Client: My target is a probable molybdenum cofactor guanylyltransferase from Planctomycetota, and I have a 76-residue minibinder for it.

Target: MIKLEQLAGVVLCGGKSRRMGKEKYRLVVLGETLLQRICRIVQPEVSRILIVAAVDQQIPQSESNIEVLRDEIRDAGPLAGIAQALTYLQTTEDAPAAAFVTSCDVPLLKPELIRLLRNQLTEEFDAVVVRDSNFAYPLCAIYRIAAAATAARLITSGQHRAAALSENLRTSWLPLDAIRTVDQNLDSLLNCNTPEDYEHVKQALL

Starting binder: GKRRRSSRDRRRRSEEAAESALAYLEYLLKQAEKGKSESALQQARDLAKKFDKKGNGEALKKALAKFAKELKKALR

Predicted structure:
């Protein structure tokens, strides 16, 4: 099992759907932006946070263990973001063993889900990834840092699908029914992408 | 013993980091060639400098040499 001091958090906040654009990460619920909320939820579960953001995104104040990595390749996609983040973390001093990867679009994320993923990452696996029968959630996952090489080779070969990473790793799949043990309504997987989603999230938090 | 295992672990981690860095540097070169980001070359230089400064081994030297060749080729 990966210890807390060996787990980083990666929050992908750049290259999102343009429908919400820059407004999404600045939306405020109960006195905090969605990005601030995600970081607050993730922070106790990891040793450091890496936010991957576009060069033109305004990122609110950073804490000492929160770092911003700018993605200067526009529309590169989430697989490129993962490759960038894992490669960066692998080169840092005291590199973590693994990273929890999420987006800033899931403001109802449960910290218990992060713990569940961490507990499932045993020595024979390179990743733990949430999946339903037909759909992987590559941005609800823990990847060992060594997966950086696979992600980088995939994007270099022209691959754009983030799910391809988990398909090319020794992946322990976590089905939705297992998620329901700590998150009965699957709130952790609820994307906040439209104004309607935003209103739903506000009601859920009141 | 212990020293050999610890030294082997550091060498292994360095080799893995070099492999990841090389693959990602190759991606950055391809994006620069496509004109997607003129700053991709700067990102590649910054990453290569970071590897050159810290814990460098023979694998990293090989990766940087390969990168230099690819960069020169891309600039033609």

What is the site like?

Consultant: It spans a target strand and loop around L69 to I73, a helix bearing Q84 to T91, and another bearing A148 to T156. The binder meets it mainly with helix 1, helped by helix 2. Every structure here, and every gain, loss or tie, is a computed estimate, not a measurement.

Client: What does the swap G1->S do, at the binder's N-terminus?

Consultant: Predicted binding is unchanged. Neither glycine nor serine keeps in contact with the target, so the added hydroxyl has no evident partner. The starting sequence remains the working design.

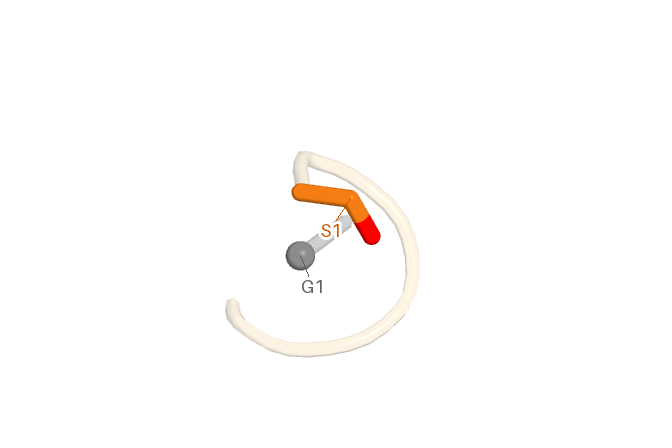
G1->S with the old binder overlaid on the new pose, in the close-up colours of gray for old side chains, orange for new and blue for target residues, though none is near enough to draw here. The close-ups each come from a single predicted structure, whose polar contacts are dashed; some don't hold up in repeat predictions, and the text doesn't count them.

Client: And G1->S + R8->A + A23->I + S37->D, covering the terminus, helix 1 and the following loop?

Consultant: Predicted affinity increases, and this variant becomes the working design. Only position 23 contacts the target. Alanine lay against target A152, with a backbone hydrogen bond to T156. Isoleucine gives up that bond but covers both A152 and R153. Its branched hydrocarbon plausibly suits the methyl of one and the aliphatic stem of the other, though no swap is isolated as the cause.

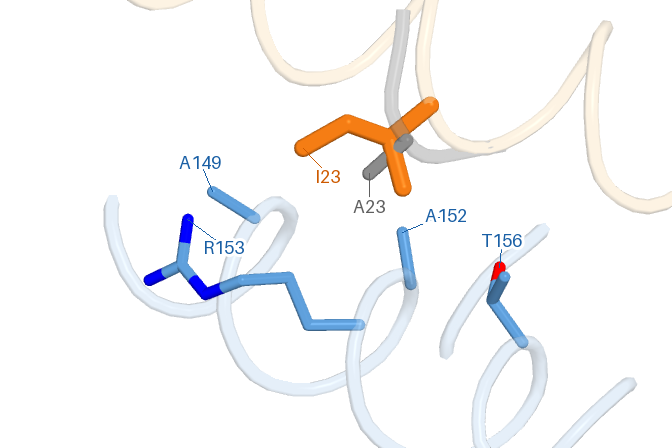
A23->I beside target A149, A152, R153 and T156.

Client: How about E16->R + L28->F in helix 1, with L47->G in helix 2 and N56->V in the loop beyond?

Consultant: These are predicted to destabilize the complex severely, so they are dropped. No reliable bound arrangement emerges. L28 had rested against target E72 and I73, while the other positions only skimmed the surface. Phenylalanine might crowd that loop, and glycine might loosen helix 2, but both are inferences.

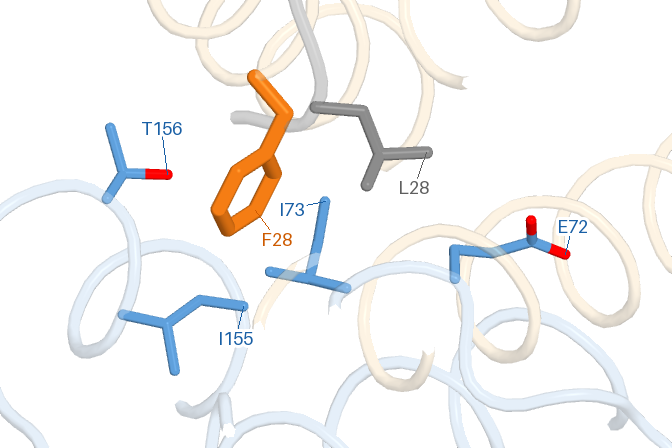
L28->F overlaid on the earlier pose, with target E72, I73, I155 and T156.

Client: What about A21->I in helix 1, Q43->M + L47->I in helix 2, and K54->R in the next loop?

Consultant: Predicted affinity holds about level, and the working design stays. I21 meets target T87 more fully than alanine did, and M43 extends glutamine's contact with E72 to I73 and Q84. I47 brushes T91 where leucine brushed E72. R54 leaves Y88 for T91 and T92, hydrogen bonding to the Q90 backbone. More contact evidently need not mean a better prediction.

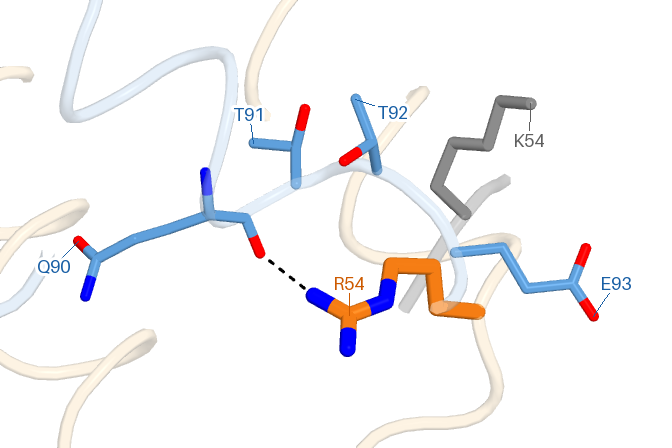
K54->R with the old binder overlaid on the new pose, near target Q90, T91, T92 and E93.

Client: What happens with A17->R alone, in helix 1?

Consultant: Predicted affinity falls, so alanine stays. It sat against target Q90 and T91, whereas arginine retains only Q90. A long, charged side chain probably fits this close approach less well than a methyl group.

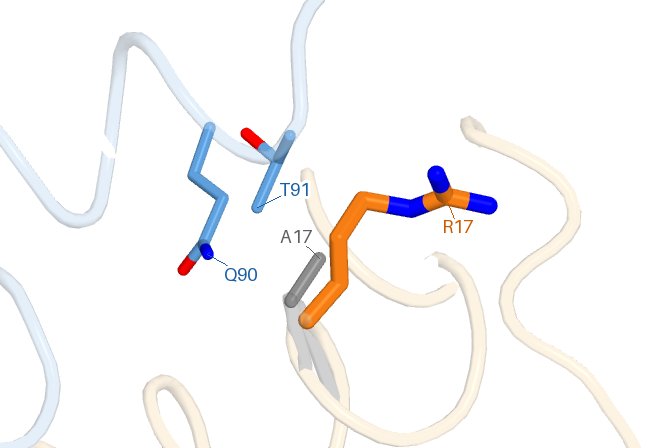
A17->R next to target Q90 and T91.

Client: And S20->A in helix 1, Q43->K in helix 2, and L64->F + F67->L in helix 3?

Consultant: Predicted binding is essentially unchanged, and none is kept. A20 still lies against target A148 and A149, but loses serine's hydrogen bonds to Q90 and the A149 backbone. K43 stays beside E72 and adds a bond to its backbone, while the helix 3 positions remain off the interface. Binder Y24 also gains a bond to E72, and binder K50 leaves Y88. Gains and losses may cancel.

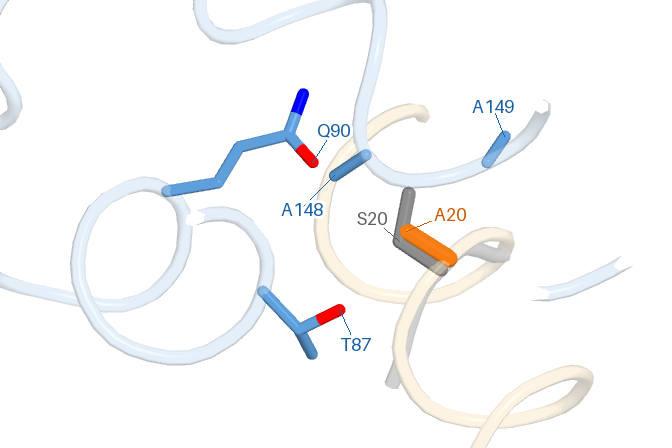
S20->A among target T87, Q90, A148 and A149.

Client: What of A17->S + A21->L in helix 1, K50->E in helix 2, and the loop swap N56->D?

Consultant: That set is expected to reduce affinity sharply and is discarded. The model cannot place this binder with confidence. Previously A17 met target Q90 and T91, and K50 met Y88. Glutamate reverses the charge at 50 and offers less hydrocarbon to that aromatic ring, which could matter, although the other swaps may share the blame.

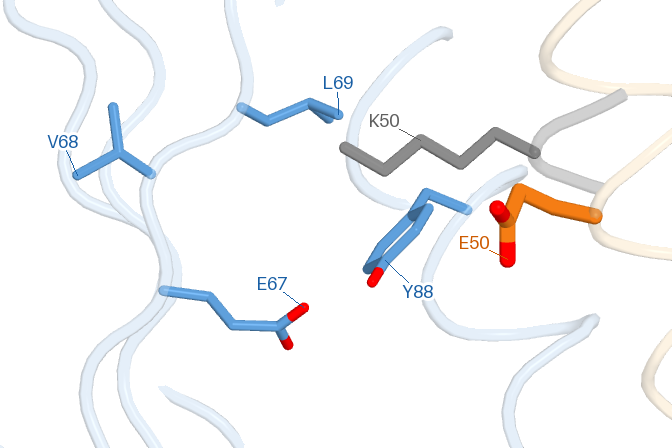
K50->E with target E67, V68, L69 and Y88.

Client: How does G35->R fare, at the end of helix 1?

Consultant: Predicted affinity rises greatly, making this the working design. Glycine had no lasting contact, and arginine only grazes target I73 and R74. Meanwhile binder S20 loses its bond to the A149 backbone, and binder Y27 loses touch with T156. The contacts don't explain so large a gain. Replacing flexible glycine may steady the helix end.

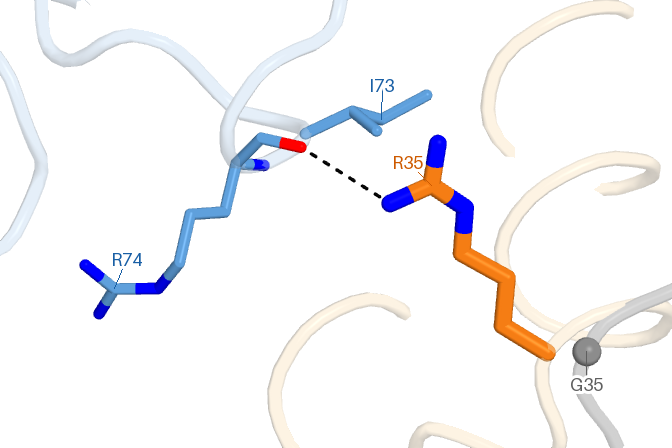
G35->R near target I73 and R74.

Client: And R3->K + S20->A in helix 1, with A40->V + L47->R in helix 2?

Consultant: Predicted binding is improved, and all of them enter the working design. V40 reaches target E72 and I73, which alanine did not, and neighbouring binder S39 also meets E72. Leucine at 47 only skimmed the target, but arginine hydrogen bonds to Q84 and the R70 backbone, a job suited to its long reach and donor-rich tip. A20 keeps A148 and A149 while losing the bond to Q90, and position 3 stays clear. Some helix 1 contacts lapse, so better anchoring of helix 2 is a plausible, unproven explanation.

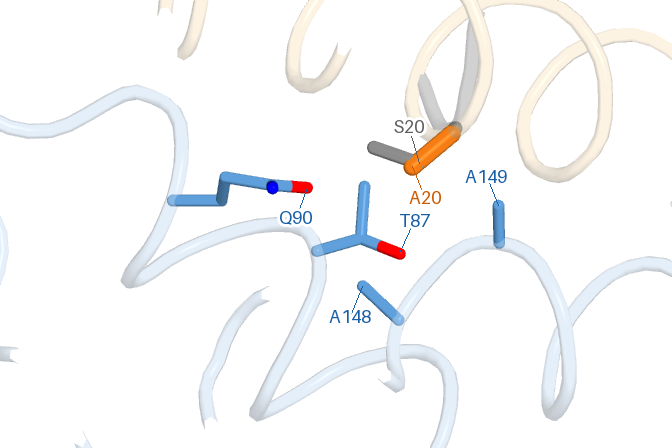
S20->A facing target T87, Q90, A148 and A149.

Client: What does K2->R do, at the start of helix 1?

Consultant: Predicted affinity hardly moves, so lysine stays. Arginine forms a salt bridge with target D94, where lysine had no regular partner. An exposed ion pair near a chain end may gain little over contact with water.

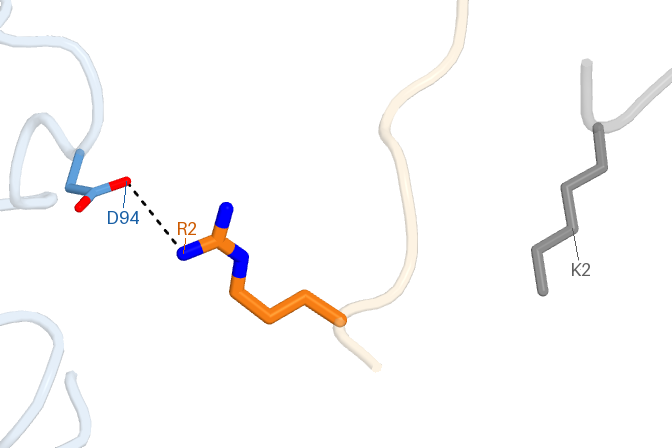
K2->R with the old binder overlaid on the new pose, beside target D94.

Client: And K30->Q, farther along that helix?

Consultant: Here predicted affinity decreases, and the swap is left out. Both side chains only brush target T156. Binder Y24 and Y27 even gain contacts, with T87 and T156 respectively, so the contacts don't account for the decline. The lost positive charge might.

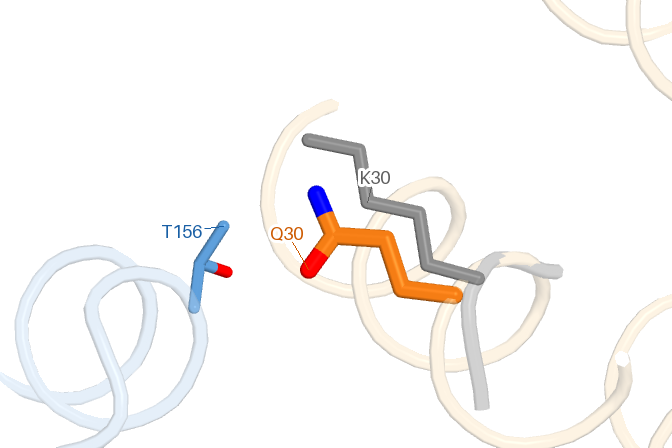
K30->Q beside target T156.

Client: How about E19->Y + Y24->S in helix 1, with R47->W + K50->V in helix 2?

Consultant: Predicted binding is drastically reduced, so the working design stands. With no trustworthy pose, I can only describe what is replaced. E19 formed a salt bridge with target R153, Y24 lay against Q84 and I155, R47 supplied hydrogen bonds, and K50 lay along L69 and Y88. Tyrosine lacks glutamate's charge, serine cannot fill a ring's space, and tryptophan and valine lack the long, flexible reach of the originals. Any of these could contribute.

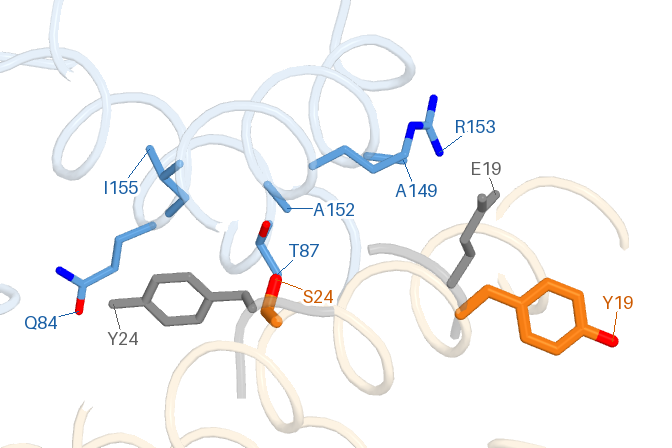
Y24->S + E19->Y overlaid on the earlier pose, with target Q84, T87, A149, A152, R153 and I155.

Client: What about E16->M, in helix 1?

Consultant: It leaves predicted binding about the same and isn't adopted. Methionine, like glutamate, makes only glancing contact with target Q90 and A146. This rim position seems to accept either a charged or a nonpolar side chain.

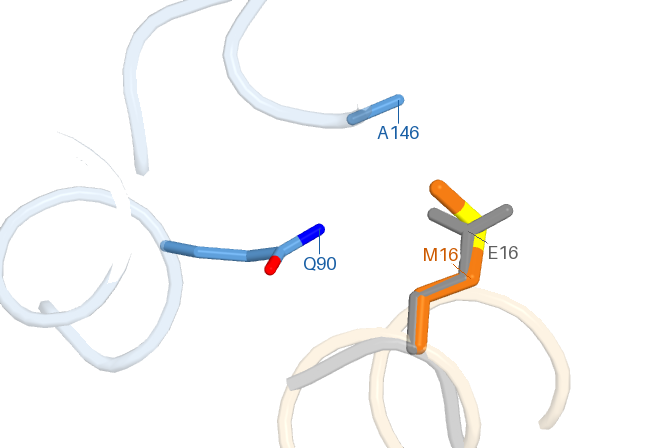
E16->M near target Q90 and A146.

Client: And Y27->F + K30->Q in helix 1, F51->H in helix 2, and the loop swap K53->L?

Consultant: Predicted affinity falls steeply, and the variant is set aside. F27 keeps tyrosine's contacts with target I73 and I155, adding A80 and T156. However, H51 retains only T91, where phenylalanine also covered T87 and Y88, perhaps because histidine is smaller and more polar. L53 loses lysine's light contacts, and binder S39 and V40 leave E72. K30->Q was unfavourable alone, so position 51 may be only part of the story.

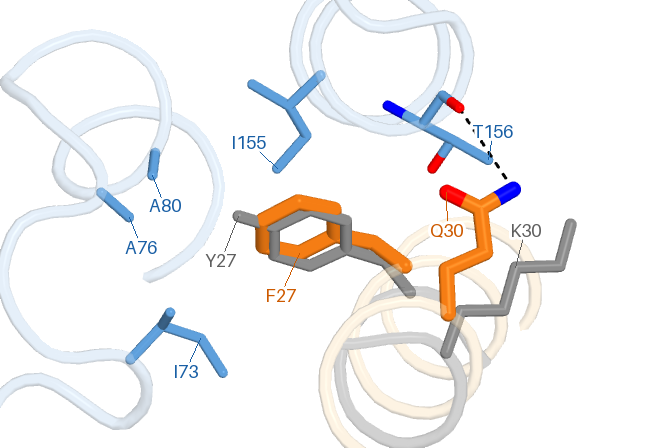
Y27->F + K30->Q with target I73, A76, A80, I155 and T156.

Client: What comes of E16->Y + R35->E in helix 1, with S39->T + F51->Y in helix 2?

Consultant: They are predicted to destabilize the complex substantially, and none carries forward. Y16 stays peripheral. E35 loses arginine's light touch on target I73, T39 loses serine's contact with E72, and Y51 keeps T87 and T91 but not Y88. Binder V40 also leaves E72, and binder Q43 loses its bond to that residue's backbone. A negative charge at 35 might disfavour the acidic E72 loop, though these swaps cannot be separated.

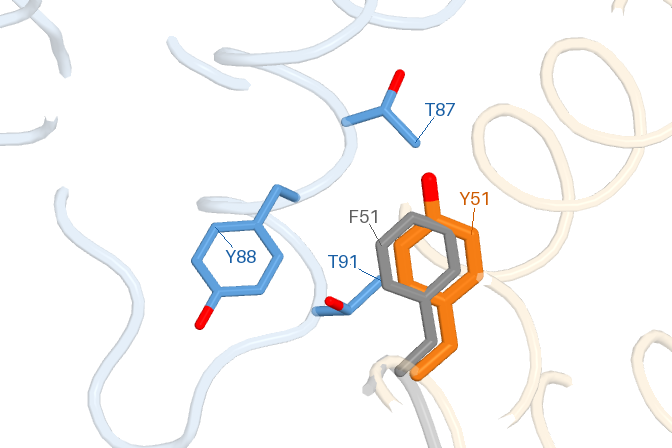
F51->Y against target T87, Y88 and T91.

Client: And R5->L in helix 1, K50->R in helix 2, A63->G in helix 3, and R76->A at the C-terminus?

Consultant: This combination is expected to reduce affinity, so the working design is retained. Of these positions, only 50 meets the target. Lysine lay along L69 and Y88, whereas arginine just brushes L69, suggesting that charge alone is not enough. Binder S39 and V40 again leave E72, despite some new helix 1 contacts. Glycine could also weaken helix 3.

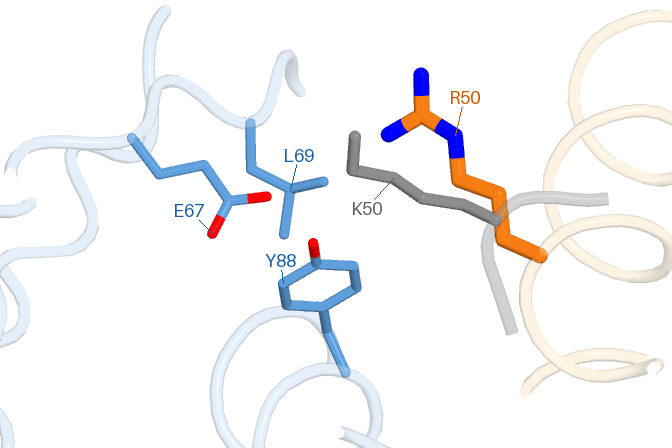
K50->R near target E67, L69 and Y88.

Client: What about A20->L + Y24->Q in helix 1, with R47->K + K50->E in helix 2?

Consultant: Predicted affinity decreases dramatically, and the variant is rejected. No dependable complex is modelled. Leucine may be too bulky where alanine nestled against target A148 and A149, and glutamine removes the ring that met Q84 and I155. Lysine may not reproduce R47's hydrogen bonds, and position 50 again turns acidic. Their separate effects are unknown.

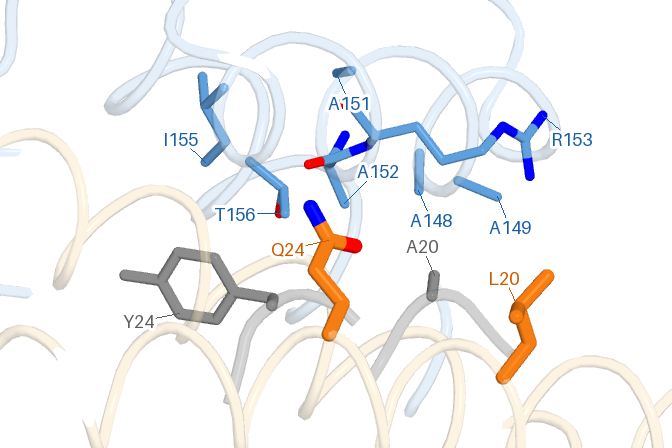
Y24->Q + A20->L overlaid on the earlier pose, with target A148, A149, A152, I155 and T156 among the residues drawn.

Client: Which design comes out best overall?

Consultant: The one carrying G1->S + R3->K + R8->A + S20->A + A23->I + G35->R + S37->D + A40->V + L47->R. Its predicted affinity is far above the starting binder's, and its interface is modelled with confidence.

Final binder: SKKRRSSADRRRRSEEAAEAALIYLEYLLKQAEKRKDESVLQQARDRAKKFDKKGNGEALKKALAKFAKELKKALR

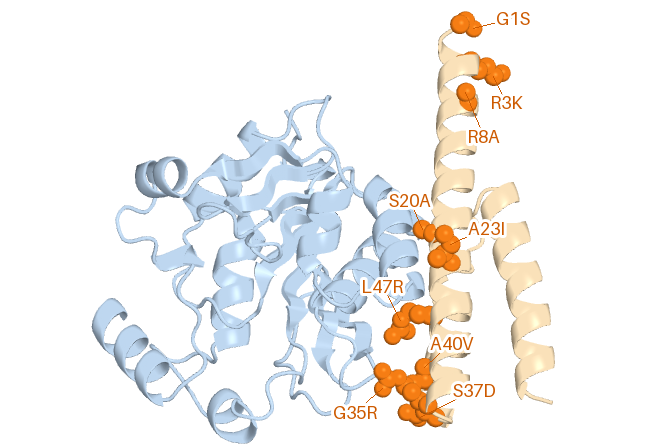
The final complex, with the target pale blue, the binder pale orange, and side chains that differ from the start as orange spheres.

Client: So what does this target want from a binder?

Consultant: On helix 1, the predictions favor small residues at 17 and 20, facing target Q90 and A148 to A149. They favor an acidic E19 opposite R153, a branched I23 over A152, and aromatic rings at 24 and 27 around I155. Lysine at 30 and arginine at 35 are preferred too, though their contacts don't show why.

On helix 2, the favored design has S39, V40 and Q43 holding the target's E72 loop, R47 bonding to Q84 and the R70 backbone, K50 along L69 and Y88, and F51 across T87, Y88 and T91.

The evidence is firmest for positions 17, 30 and 35, which were changed alone. The predictions argue against arginine at 17, glutamine at 30 and glycine at 35. More tentatively, they argue against bulk at 20, losing the ring at 24, replacing K50 or F51, and loosening the hold on E72. Extra contacts at the edge of the site bring no assured predicted gain.